# Antibody Fv variants against a Shewanella DP-EP family protein

Target, a DP-EP family protein from Shewanella: MENTTGHAIFITLTVTLGKNNIPIFSYSNNDEPIIITKKSVITYELSDETEKGLKFIGATFDTPFDGIIDAVTVSNDGQLIHLLDLDQITGKTNFQFVLSNAQNSLMLISKDPQVINREEN

Starting Fv, numbered sequentially along each chain: VH: EVQLVQSGAEVKKPGASVKVSCKASGYTFTSYSMHWVRQAPGQGLEWIGGIYRRGSDTKYRRKFQGRVTMTADTSTSTVYMELSSLRSEDTAVYYCTRLAEGSLGGSFEYWGQGTLVTVSS VL: DVQVTQSPSSLSASVGDRVTITCRSSQSFPNVEGYNFLSWYLHKPGKAPQLLIYGASDRASGVPDRFSGSGSGTDFTLTISSLQPEDFATYYCLQLEDSLRTFGQGTKVEIK

The two are predicted to dock like this:
């Protein structure tokens, strides 16, 4: 484990209701892949404009054992989700966030953000 | 160039309300959340809360919940913070500050000039 | 709410001294080593706070290289390698815990 702080990356995930009450997921990095060149913690903060009391539950991965993202942690209030990227493996990974409503009666899945690990020259 | 310009000093009696404005320029207003921080005389900095993007989502520190209301007017790029049921300990300089995104994320790089609110009997 | 404690609360120093300020939060998560969103600010009377360090260790634009940040987990340090006359100010760390932002109580650096 690196003994110092790595880079901190902060992204706001905004959830709105569009036509026919379809959830729309908008990322403050404009859906651009997140490029990692050294150990980083990537944090998404939820901005809920649906009035449904949304919170993060976790993340799912298309390739969960590719070694690109090393850990996922949801904050106690469900408003932050942290992805640890130790940058030990070069590659790309896709994931989706899982959110629930206030009543915990339904779940939503975000669109696919992407992380790309690259070696820094 | 990013600028945050706040309204002028206020003097209020206990039990009244105050509404401080913060006009933003030099960036796309709806792309960033705006936060409020205060400093009472002889005290440290204290985060009050934030208002996200279009103004339909707010997050407040628990001690201010129920007394603070933050609003935004996107047509004028202005954020307002209203604090009600004022007490003498609410005497402070109030700052607006923009929350950074991306690699600077979670930090406050740009600040308003501050607004002195004095609560005296 | 999470507690964030700075030490010392004040110190006296001379120009040229090395100054070290620490910031400790009451909580960290088991699966993620500390929150890397710790930032450091300089605050002088009559002026807005100024960002010095973000991401625990990265200098903001225009901040001299005598300022450095380090730390992990719950313990973080701001170091000024050679104090200059303009560095006499109050310093604050800011921690992101859950969706809340918590400042340390501040460290006043005074001329000896």
């Amino acid at each position: 484990m690196e003994n110092t702080t790595g880079h901190a990356i902060f992204i706001t995930l905004t959830v709105t209701l569009g036509k026919n009450n379809i959830p729309i997921f908008s990322y403050s990095n404009n859906d651009e892949p997140i490029i990692i060149t050294k150990k980083s913690v990537i944090t998404y903060e939820l901005s809920d404009e649906t009035e449904k009391g949304l919170k993060f539950i976790g993340a799912t991965f298309d390739t969960p054992f590719d070694g690109i993202i090393d850990a996922v942690t949801v904050s106690n209030d469900g408003q932050l989700i942290h992805l640890l990227d130790l940058d030990q493996i070069t590659g790309k990974t896709n994931f989706q966030f899982v959110l629930s409503n206030a009543q915990n009666s339904l779940m939503l899945i975000s669109k696919d953000p992407q992380v790309i690990n690259r070696e820094e020259n | 160039e990013v600028q945050l310009v706040q309204s002028g000093a206020e003097v209020k009696k206990p039990g009244a309300s105050v509404k401080v404005s913060c006009k933003a320029s030099g960036y796309t207003f709806t792309s960033y959340s705006m936060h409020w921080v205060r400093q009472a005389p002889g005290q440290g900095l204290e985060w009050i809360g934030g208002i996200y993007r279009r103004g339909s989502d707010t997050k407040y520190r628990r001690k201010f919940q129920g007394r603070v209301t933050m609003t935004a007017d996107t047509s004028t790029s202005t954020v307002y913070m209203e604090l009600s049921s004022l007490r003498s300990e609410d005497t402070a300089v109030y700052y607006c500050t923009r929350l950074a995104e991306g690699s600077l994320g979670g930090s406050f790089e740009y600040w308003g000039q501050g607004t002195l609110v004095t609560v005296s009997s | 709410d999470v507690q964030v404690t700075q030490s010392p609360s004040s110190l006296s120093a001379s120009v040229g001294d090395r100054v070290t300020i620490t910031c400790r939060s009451s909580q960290s998560f088991p699966n993620v080593e500390g929150y890397n969103f710790l930032s450091w600010y300089l605050h002088k009377p009559g002026k807005a706070p100024q960002l010095l360090i973000y991401g625990a260790s990265d200098r903001a634009s225009g901040v001299p290289d005598r300022f450095s940040g380090s730390g992990s987990g719950t313990d973080f340090t701001l170091t000024i390698s050679s104090l200059q006359p303009e560095d006499f100010a109050t310093y604050y760390c800011l921690q992101l815990e859950d969706s809340l932002r918590t400042f340390g109580q501040g460290t006043k650096v005074e001329i000896k």

Every structure and effect on binding described here comes from computation rather than experiment.

## 1. VH G106N/VL R101N

If the binder is given VH G106N/VL R101N, it is expected to bind worse than the starting design. VH Asn106 rests against target Phe10, which the glycine only grazes, but VL Asn101 cannot replace the arginine's salt bridge to target Glu45. VH Lys59 also loses contacts with target Glu45 and Gln79. The missing charge pair may contribute, though neither substitution is tested alone.

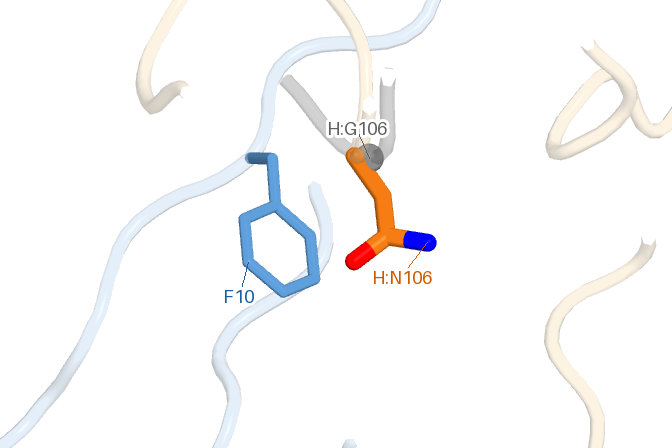
VH G106N near target Phe10, with the old side chain in gray, the new one in orange and the target in blue. Here and below, any dashes link polar atoms that lie close in one sampled model; the discussion ignores those that don't recur across predictions.

## 2. VH G105L

After VH G105L, the binder is predicted to lose affinity relative to the working design, still the starting Fv. The glycine brushes target Phe10, whereas the leucine lies against target Ala8 and Ile9. Contacts shift elsewhere, and VL Ser57 loses its hydrogen bond to target Thr5. This part of CDR-H3 may sit too close to the target strand to take a bulky side chain comfortably.

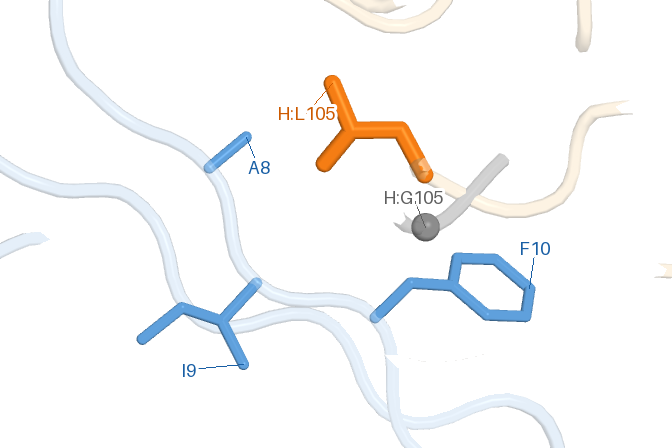
VH G105L with target Ala8, Ile9 and Phe10.

## 3. VH R53L/E101L

VH R53L/E101L: a better binder, by prediction. VH Leu53 gives up the arginine's hydrogen bond to target Thr14, and neighboring VH Arg54 settles against that threonine. VH Leu101 trades the glutamate's hydrogen bonds to target Thr12 and Ser28 for nonpolar contact with target Phe10. The gain could come from that contact or from the rearranged CDR-H2. Both substitutions enter the working design.

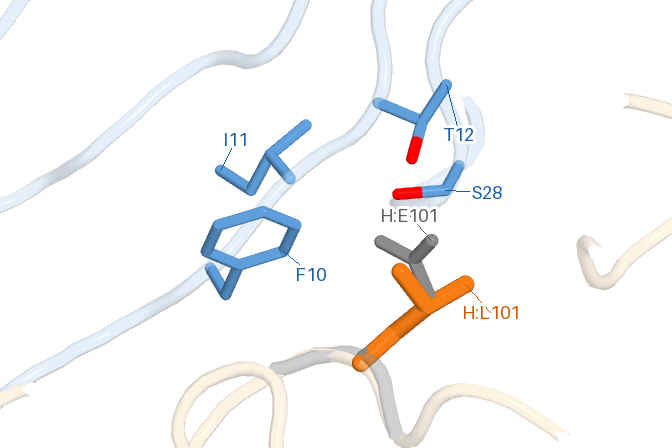
VH E101L with target Phe10, Ile11, Thr12 and Ser28.

## 4. VH D57N/G102Y

The VH D57N/G102Y mutant is expected to reduce binding sharply. VH Tyr102 keeps the backbone pairing with target Phe10 and adds hydrogen bonds to the backbone of target Ser28 and Asn29. VH Asn57 loses the aspartate's contacts with target Asp48, and VH Lys59 releases target Gln79. With gains alongside the losses, the contacts do not explain so large a drop.

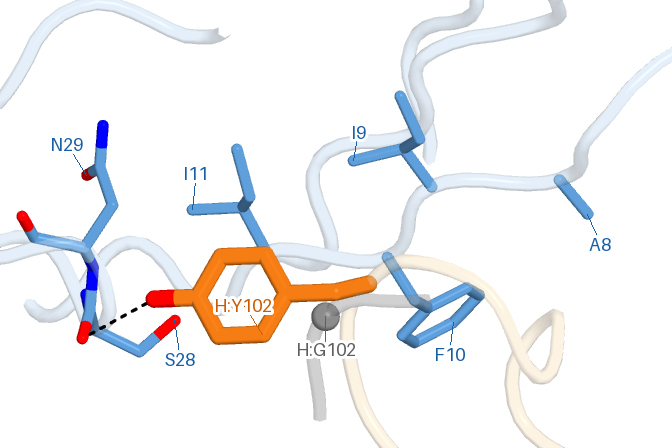
VH G102Y with target Phe10, Ser28, Asn29 and nearby residues.

## 5. VL D98H

Given VL D98H, the binder is predicted to bind the target worse. The histidine removes a negative charge close to target Asp77 and still bonds to the backbone of target Asn76. However, it no longer fits against target Ser75 and Asp77, and VL Ser99 loses its backbone hydrogen bond to the latter. The fit along this target loop seems to matter more than relief of charge repulsion.

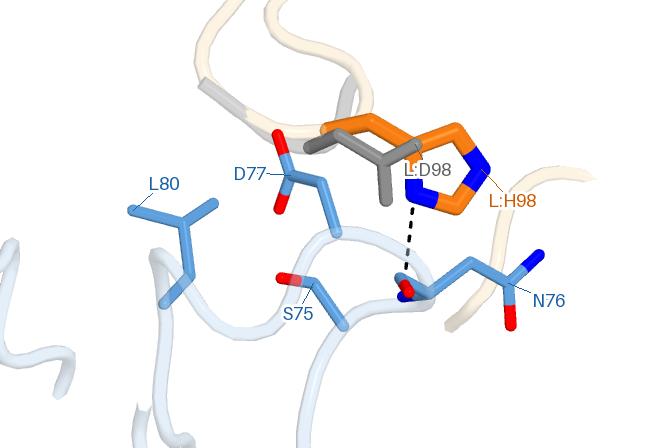
VL D98H with target Ser75, Asn76, Asp77 and Leu80.

## 6. VL Y35L

After VL Y35L, predicted affinity is about level with the working design. The tyrosine lies against target Val41 and His82, while the leucine only skims the valine. Losing the ring's contacts costs little, which suggests that they contribute little to this CDR-L1 patch. The working design keeps the tyrosine.

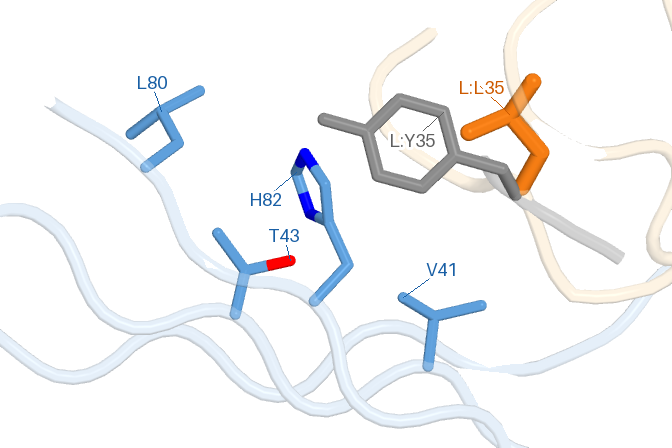
VL Y35L with target Val41, Thr43, Leu80 and His82.

## 7. VH Y52D/S103R

VH Y52D/S103R: a far worse binder in the model. VH Tyr52 both leans on target Glu45 and hydrogen-bonds to it. The aspartate bonds to target Thr14 and Ser47 instead, while VH Arg103 gains a hydrogen bond to target His7. Replacing an aromatic ring with a carboxylate near an acidic target residue is a plausible cause, but the arginine may share responsibility.

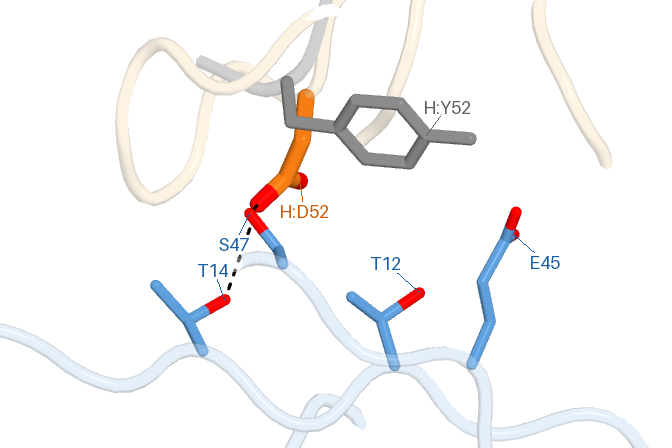
VH Y52D with target Thr12, Thr14, Glu45 and Ser47.

## 8. VH L101E/VL F37M

The computed effect of VH L101E/VL F37M is to improve binding. The restored VH Glu101 regains its hydrogen bonds to target Thr12 and Ser28 while staying against target Phe10. VL Met37 retains contact with target Phe10 and Thr43 but leaves Ala8 and Val41, and adjacent VL Asn36 now engages target Ala8 and the His7 backbone. The flexible methionine may let CDR-L1 settle better, although its effect cannot be separated from the glutamate's. Both are carried forward.

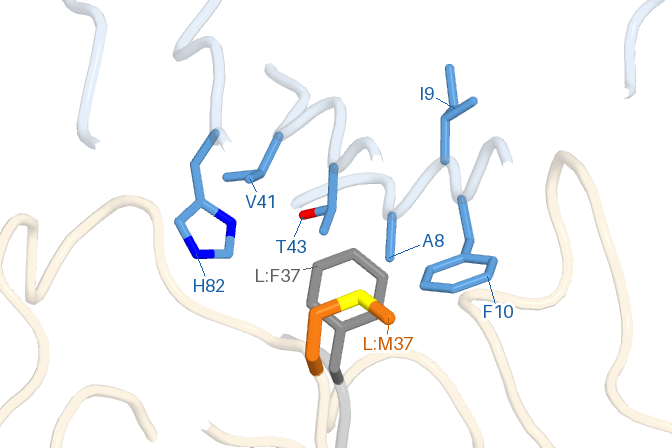
VL F37M with target Ala8, Phe10, Val41, Thr43 and nearby residues.

## 9. VH E101M/VL E97I

If the binder receives VH E101M/VL E97I, it is predicted to bind less well. VH Met101 still touches target Phe10 and Ser28 but lacks the glutamate's hydrogen bonds. VL Glu97 has only glancing contact with target Asn76 and Leu80, and the isoleucine has none that lasts. The lost hydrogen bonds are an incomplete explanation, since mutant 3 loses them too and improves.

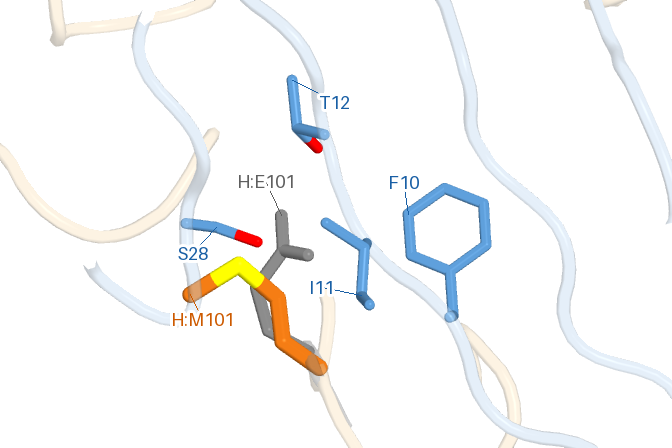
VH E101M with target Phe10, Ile11, Thr12 and Ser28.

## 10. VH G102P

After VH G102P, the binder shows a predicted gain in affinity. The proline preserves the backbone hydrogen bond with target Phe10 and adds contact with target Asn29. VH Arg54 gains a hydrogen bond to target Ser26, and VH Ser103 one to the target Thr5 backbone, while VH Glu101 lets go of target Phe10 and Thr12. The compact ring may hold CDR-H3 in a shape suited to the target strand. Proline joins the working design.

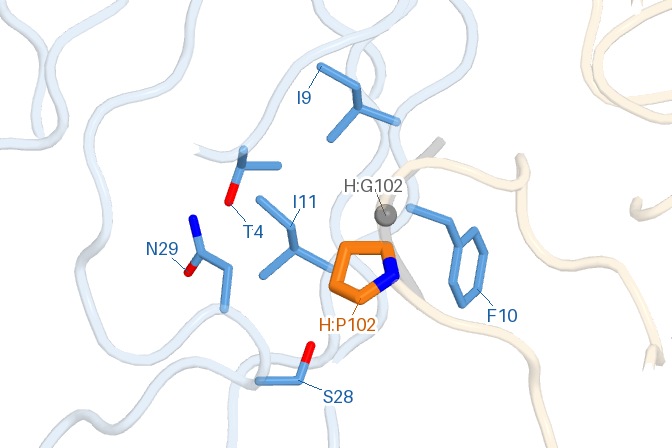
VH G102P with target Phe10, Ser28, Asn29 and nearby residues.

## 11. VH G55L/S103K

VH G55L/S103K: a weaker binder, as modelled. VH Leu55, like the glycine, hardly reaches target Glu49. VH Lys103 drops the serine's hydrogen bond to the target Thr5 backbone, and VH Arg54 loses its bonds to target Ser26, Tyr27 and Asn30. The glycine may allow a turn that positions this arginine, though either substitution could be responsible. New CDR-L1 contacts apparently do not compensate.

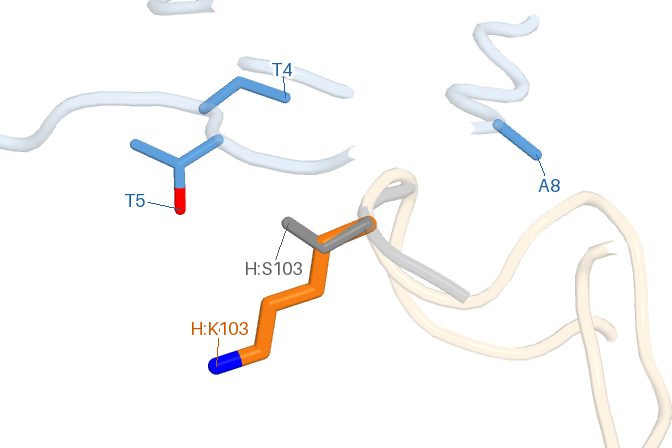
VH S103K with target Thr4, Thr5 and Ala8.

## 12. VH R54Y/P102Y

The VH R54Y/P102Y mutant is predicted to reduce binding relative to the working design. VH Tyr54 keeps contact with target Thr14 and Ser26 but lacks the arginine's bonds to target Tyr27 and Asn30. VH Tyr102 spreads over target Ile9, Ile11, Asn29 and Glu32. Meanwhile, the salt bridge between VL Arg101 and target Glu45 disappears, suggesting that the rings gain local contact at the expense of the wider fit.

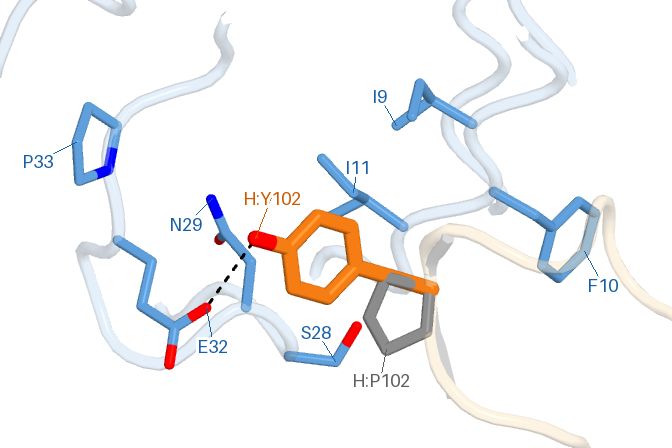
VH P102Y with target Ile9, Phe10, Ile11, Asn29, Glu32 and nearby residues.

## 13. VH S56T/D57N

Given VH S56T/D57N, the binder is expected to bind much as before. Both positions keep their backbone hydrogen bonds to target Glu49, and the asparagine bonds to target Ser47 as the aspartate does. A charge at VH position 57 therefore seems unnecessary, which points toward VH Tyr102 as the problem in mutant 4, although the backgrounds differ. Neither substitution is kept.

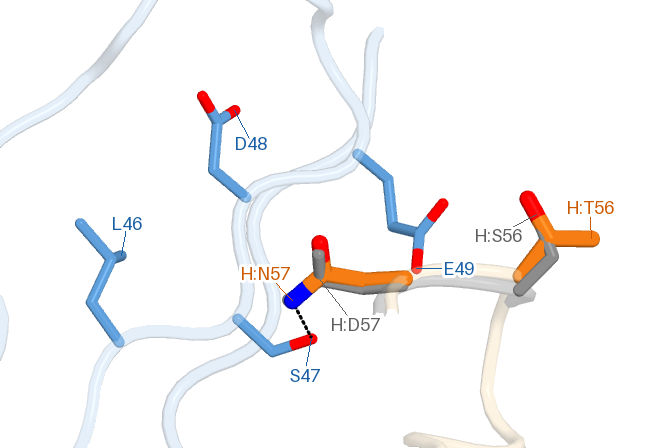
VH S56T/D57N with target Leu46, Ser47, Asp48 and Glu49.

## 14. VL D58R

After VL D58R, a loss in affinity is expected. The aspartate hydrogen-bonds to target His7, whereas the arginine merely rests against it and brings a positive charge near target Lys38. VL Asn36 and VH Ser103 also lose contacts with the target's N-terminal stretch. Charge repulsion and a looser hold on that stretch probably both contribute.

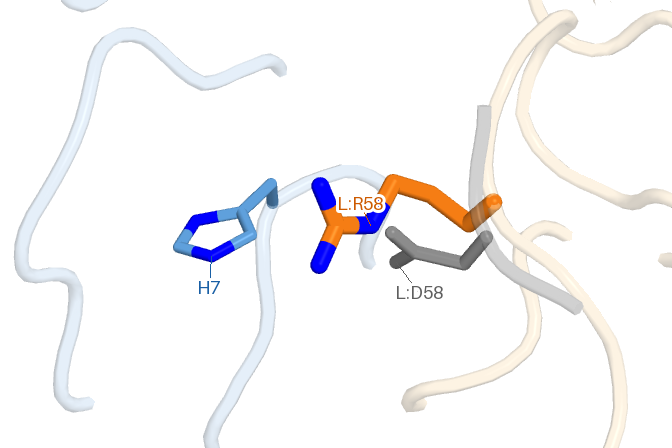
VL D58R with target His7.

## 15. VH G105Y/VL Y35G

VH G105Y/VL Y35G: a much worse binder, by prediction. The mutant cannot be placed reliably on the target, so its contacts are unknown. In the working design, VH Gly105 pairs its backbone with target Ala8, and VL Tyr35 only grazes target Val41 and His82. Crowding at VH position 105 would agree with the leucine result in mutant 2, but a new glycine could also loosen CDR-L1.

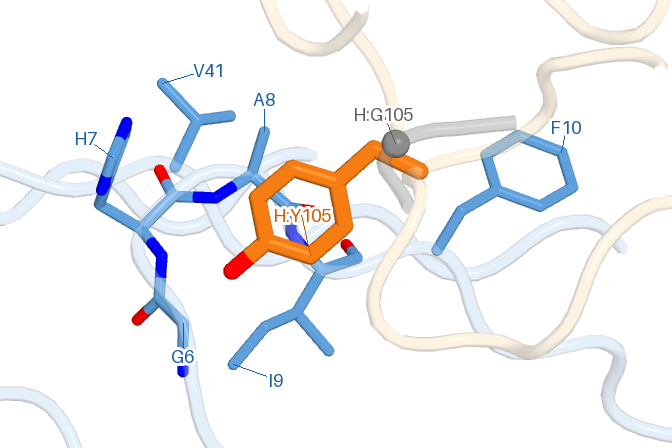
VH G105Y laid onto the earlier design's pose, with target Gly6 through Phe10 and Val41.

## 16. VH Y52H

What VH Y52H does to predicted binding is essentially nothing. The histidine still lies against target Glu45 and Ser47 but lacks the tyrosine's hydrogen bond to the glutamate, and the VL Arg101 salt bridge lapses as well. Neither bond appears indispensable here. Taken with mutant 7, this suggests that a ring without negative charge matters more than the hydroxyl. The tyrosine stays.

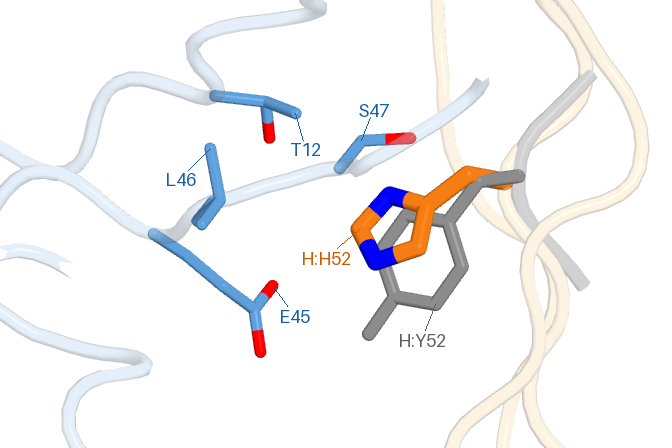
VH Y52H with target Thr12, Glu45, Leu46 and Ser47.

## 17. VL S99T

If the binder is given VL S99T, it is predicted to bind about as well as the working design. The threonine keeps contact with target Gln79 but loses the serine's hydrogen bond to target Asp77. That bond seems to add little, perhaps because water can replace it. The substitution is not carried forward.

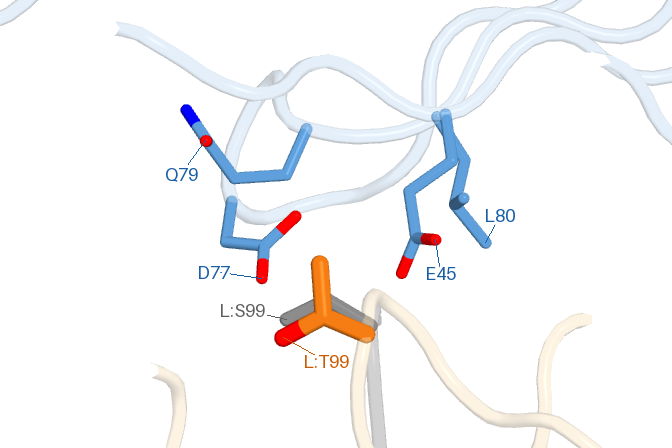
VL S99T with target Glu45, Asp77, Gln79 and Leu80.

## Final design

The best design is mutant 10, which is predicted to bind far better than the start and has a confidently modelled interface. It carries VH R53L/G102P and VL F37M, with VH position 101 back at its original glutamate.

Final sequence: VH: EVQLVQSGAEVKKPGASVKVSCKASGYTFTSYSMHWVRQAPGQGLEWIGGIYLRGSDTKYRRKFQGRVTMTADTSTSTVYMELSSLRSEDTAVYYCTRLAEPSLGGSFEYWGQGTLVTVSS VL: DVQVTQSPSSLSASVGDRVTITCRSSQSFPNVEGYNMLSWYLHKPGKAPQLLIYGASDRASGVPDRFSGSGSGTDFTLTISSLQPEDFATYYCLQLEDSLRTFGQGTKVEIK

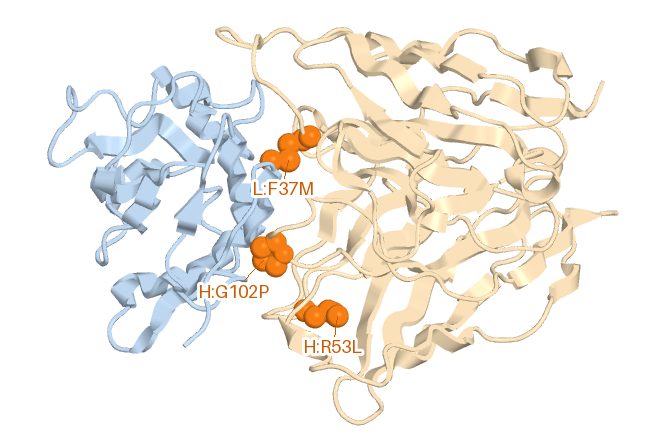
The whole final complex, with the target in pale blue, the binder in pale orange and side chains that differ from the start as orange spheres.

## What this target wants from a binder

The predictions favor a CDR-H3 that pairs its backbone with the target strand at Ala8 and Phe10. Proline suits VH position 102 and glycine suits VH position 105, while every mutant with a bulky replacement at either fares worse. Nonpolar side chains surround this pairing: VH Leu99 and VL Leu96 cover target Phe10, and VL Met37 ends up against target Ala8, Ile9 and Val41.

Around target Glu45, the favored design places an aromatic ring at VH position 52, where tyrosine and histidine both serve, along with basic VH Lys59 and VL Arg101. Polar residues hold the edges. VH Arg54 reaches target Ser26 and Asn30, VL Asp58 bonds to target His7, and VL Asp98 fits the target loop at Asn76 and Asp77.

Conservative changes at VH positions 56 and 57 and VL position 99 are predicted to be tolerated, as is leucine at VL position 35. The predictions argue against arginine at VL position 58 and histidine at VL position 98. Less certainly, because the evidence comes from paired substitutions, they also disfavor an acid at VH position 52, a long basic side chain at VH position 103, and replacing VH Arg54, VH Gly55 or VL Arg101.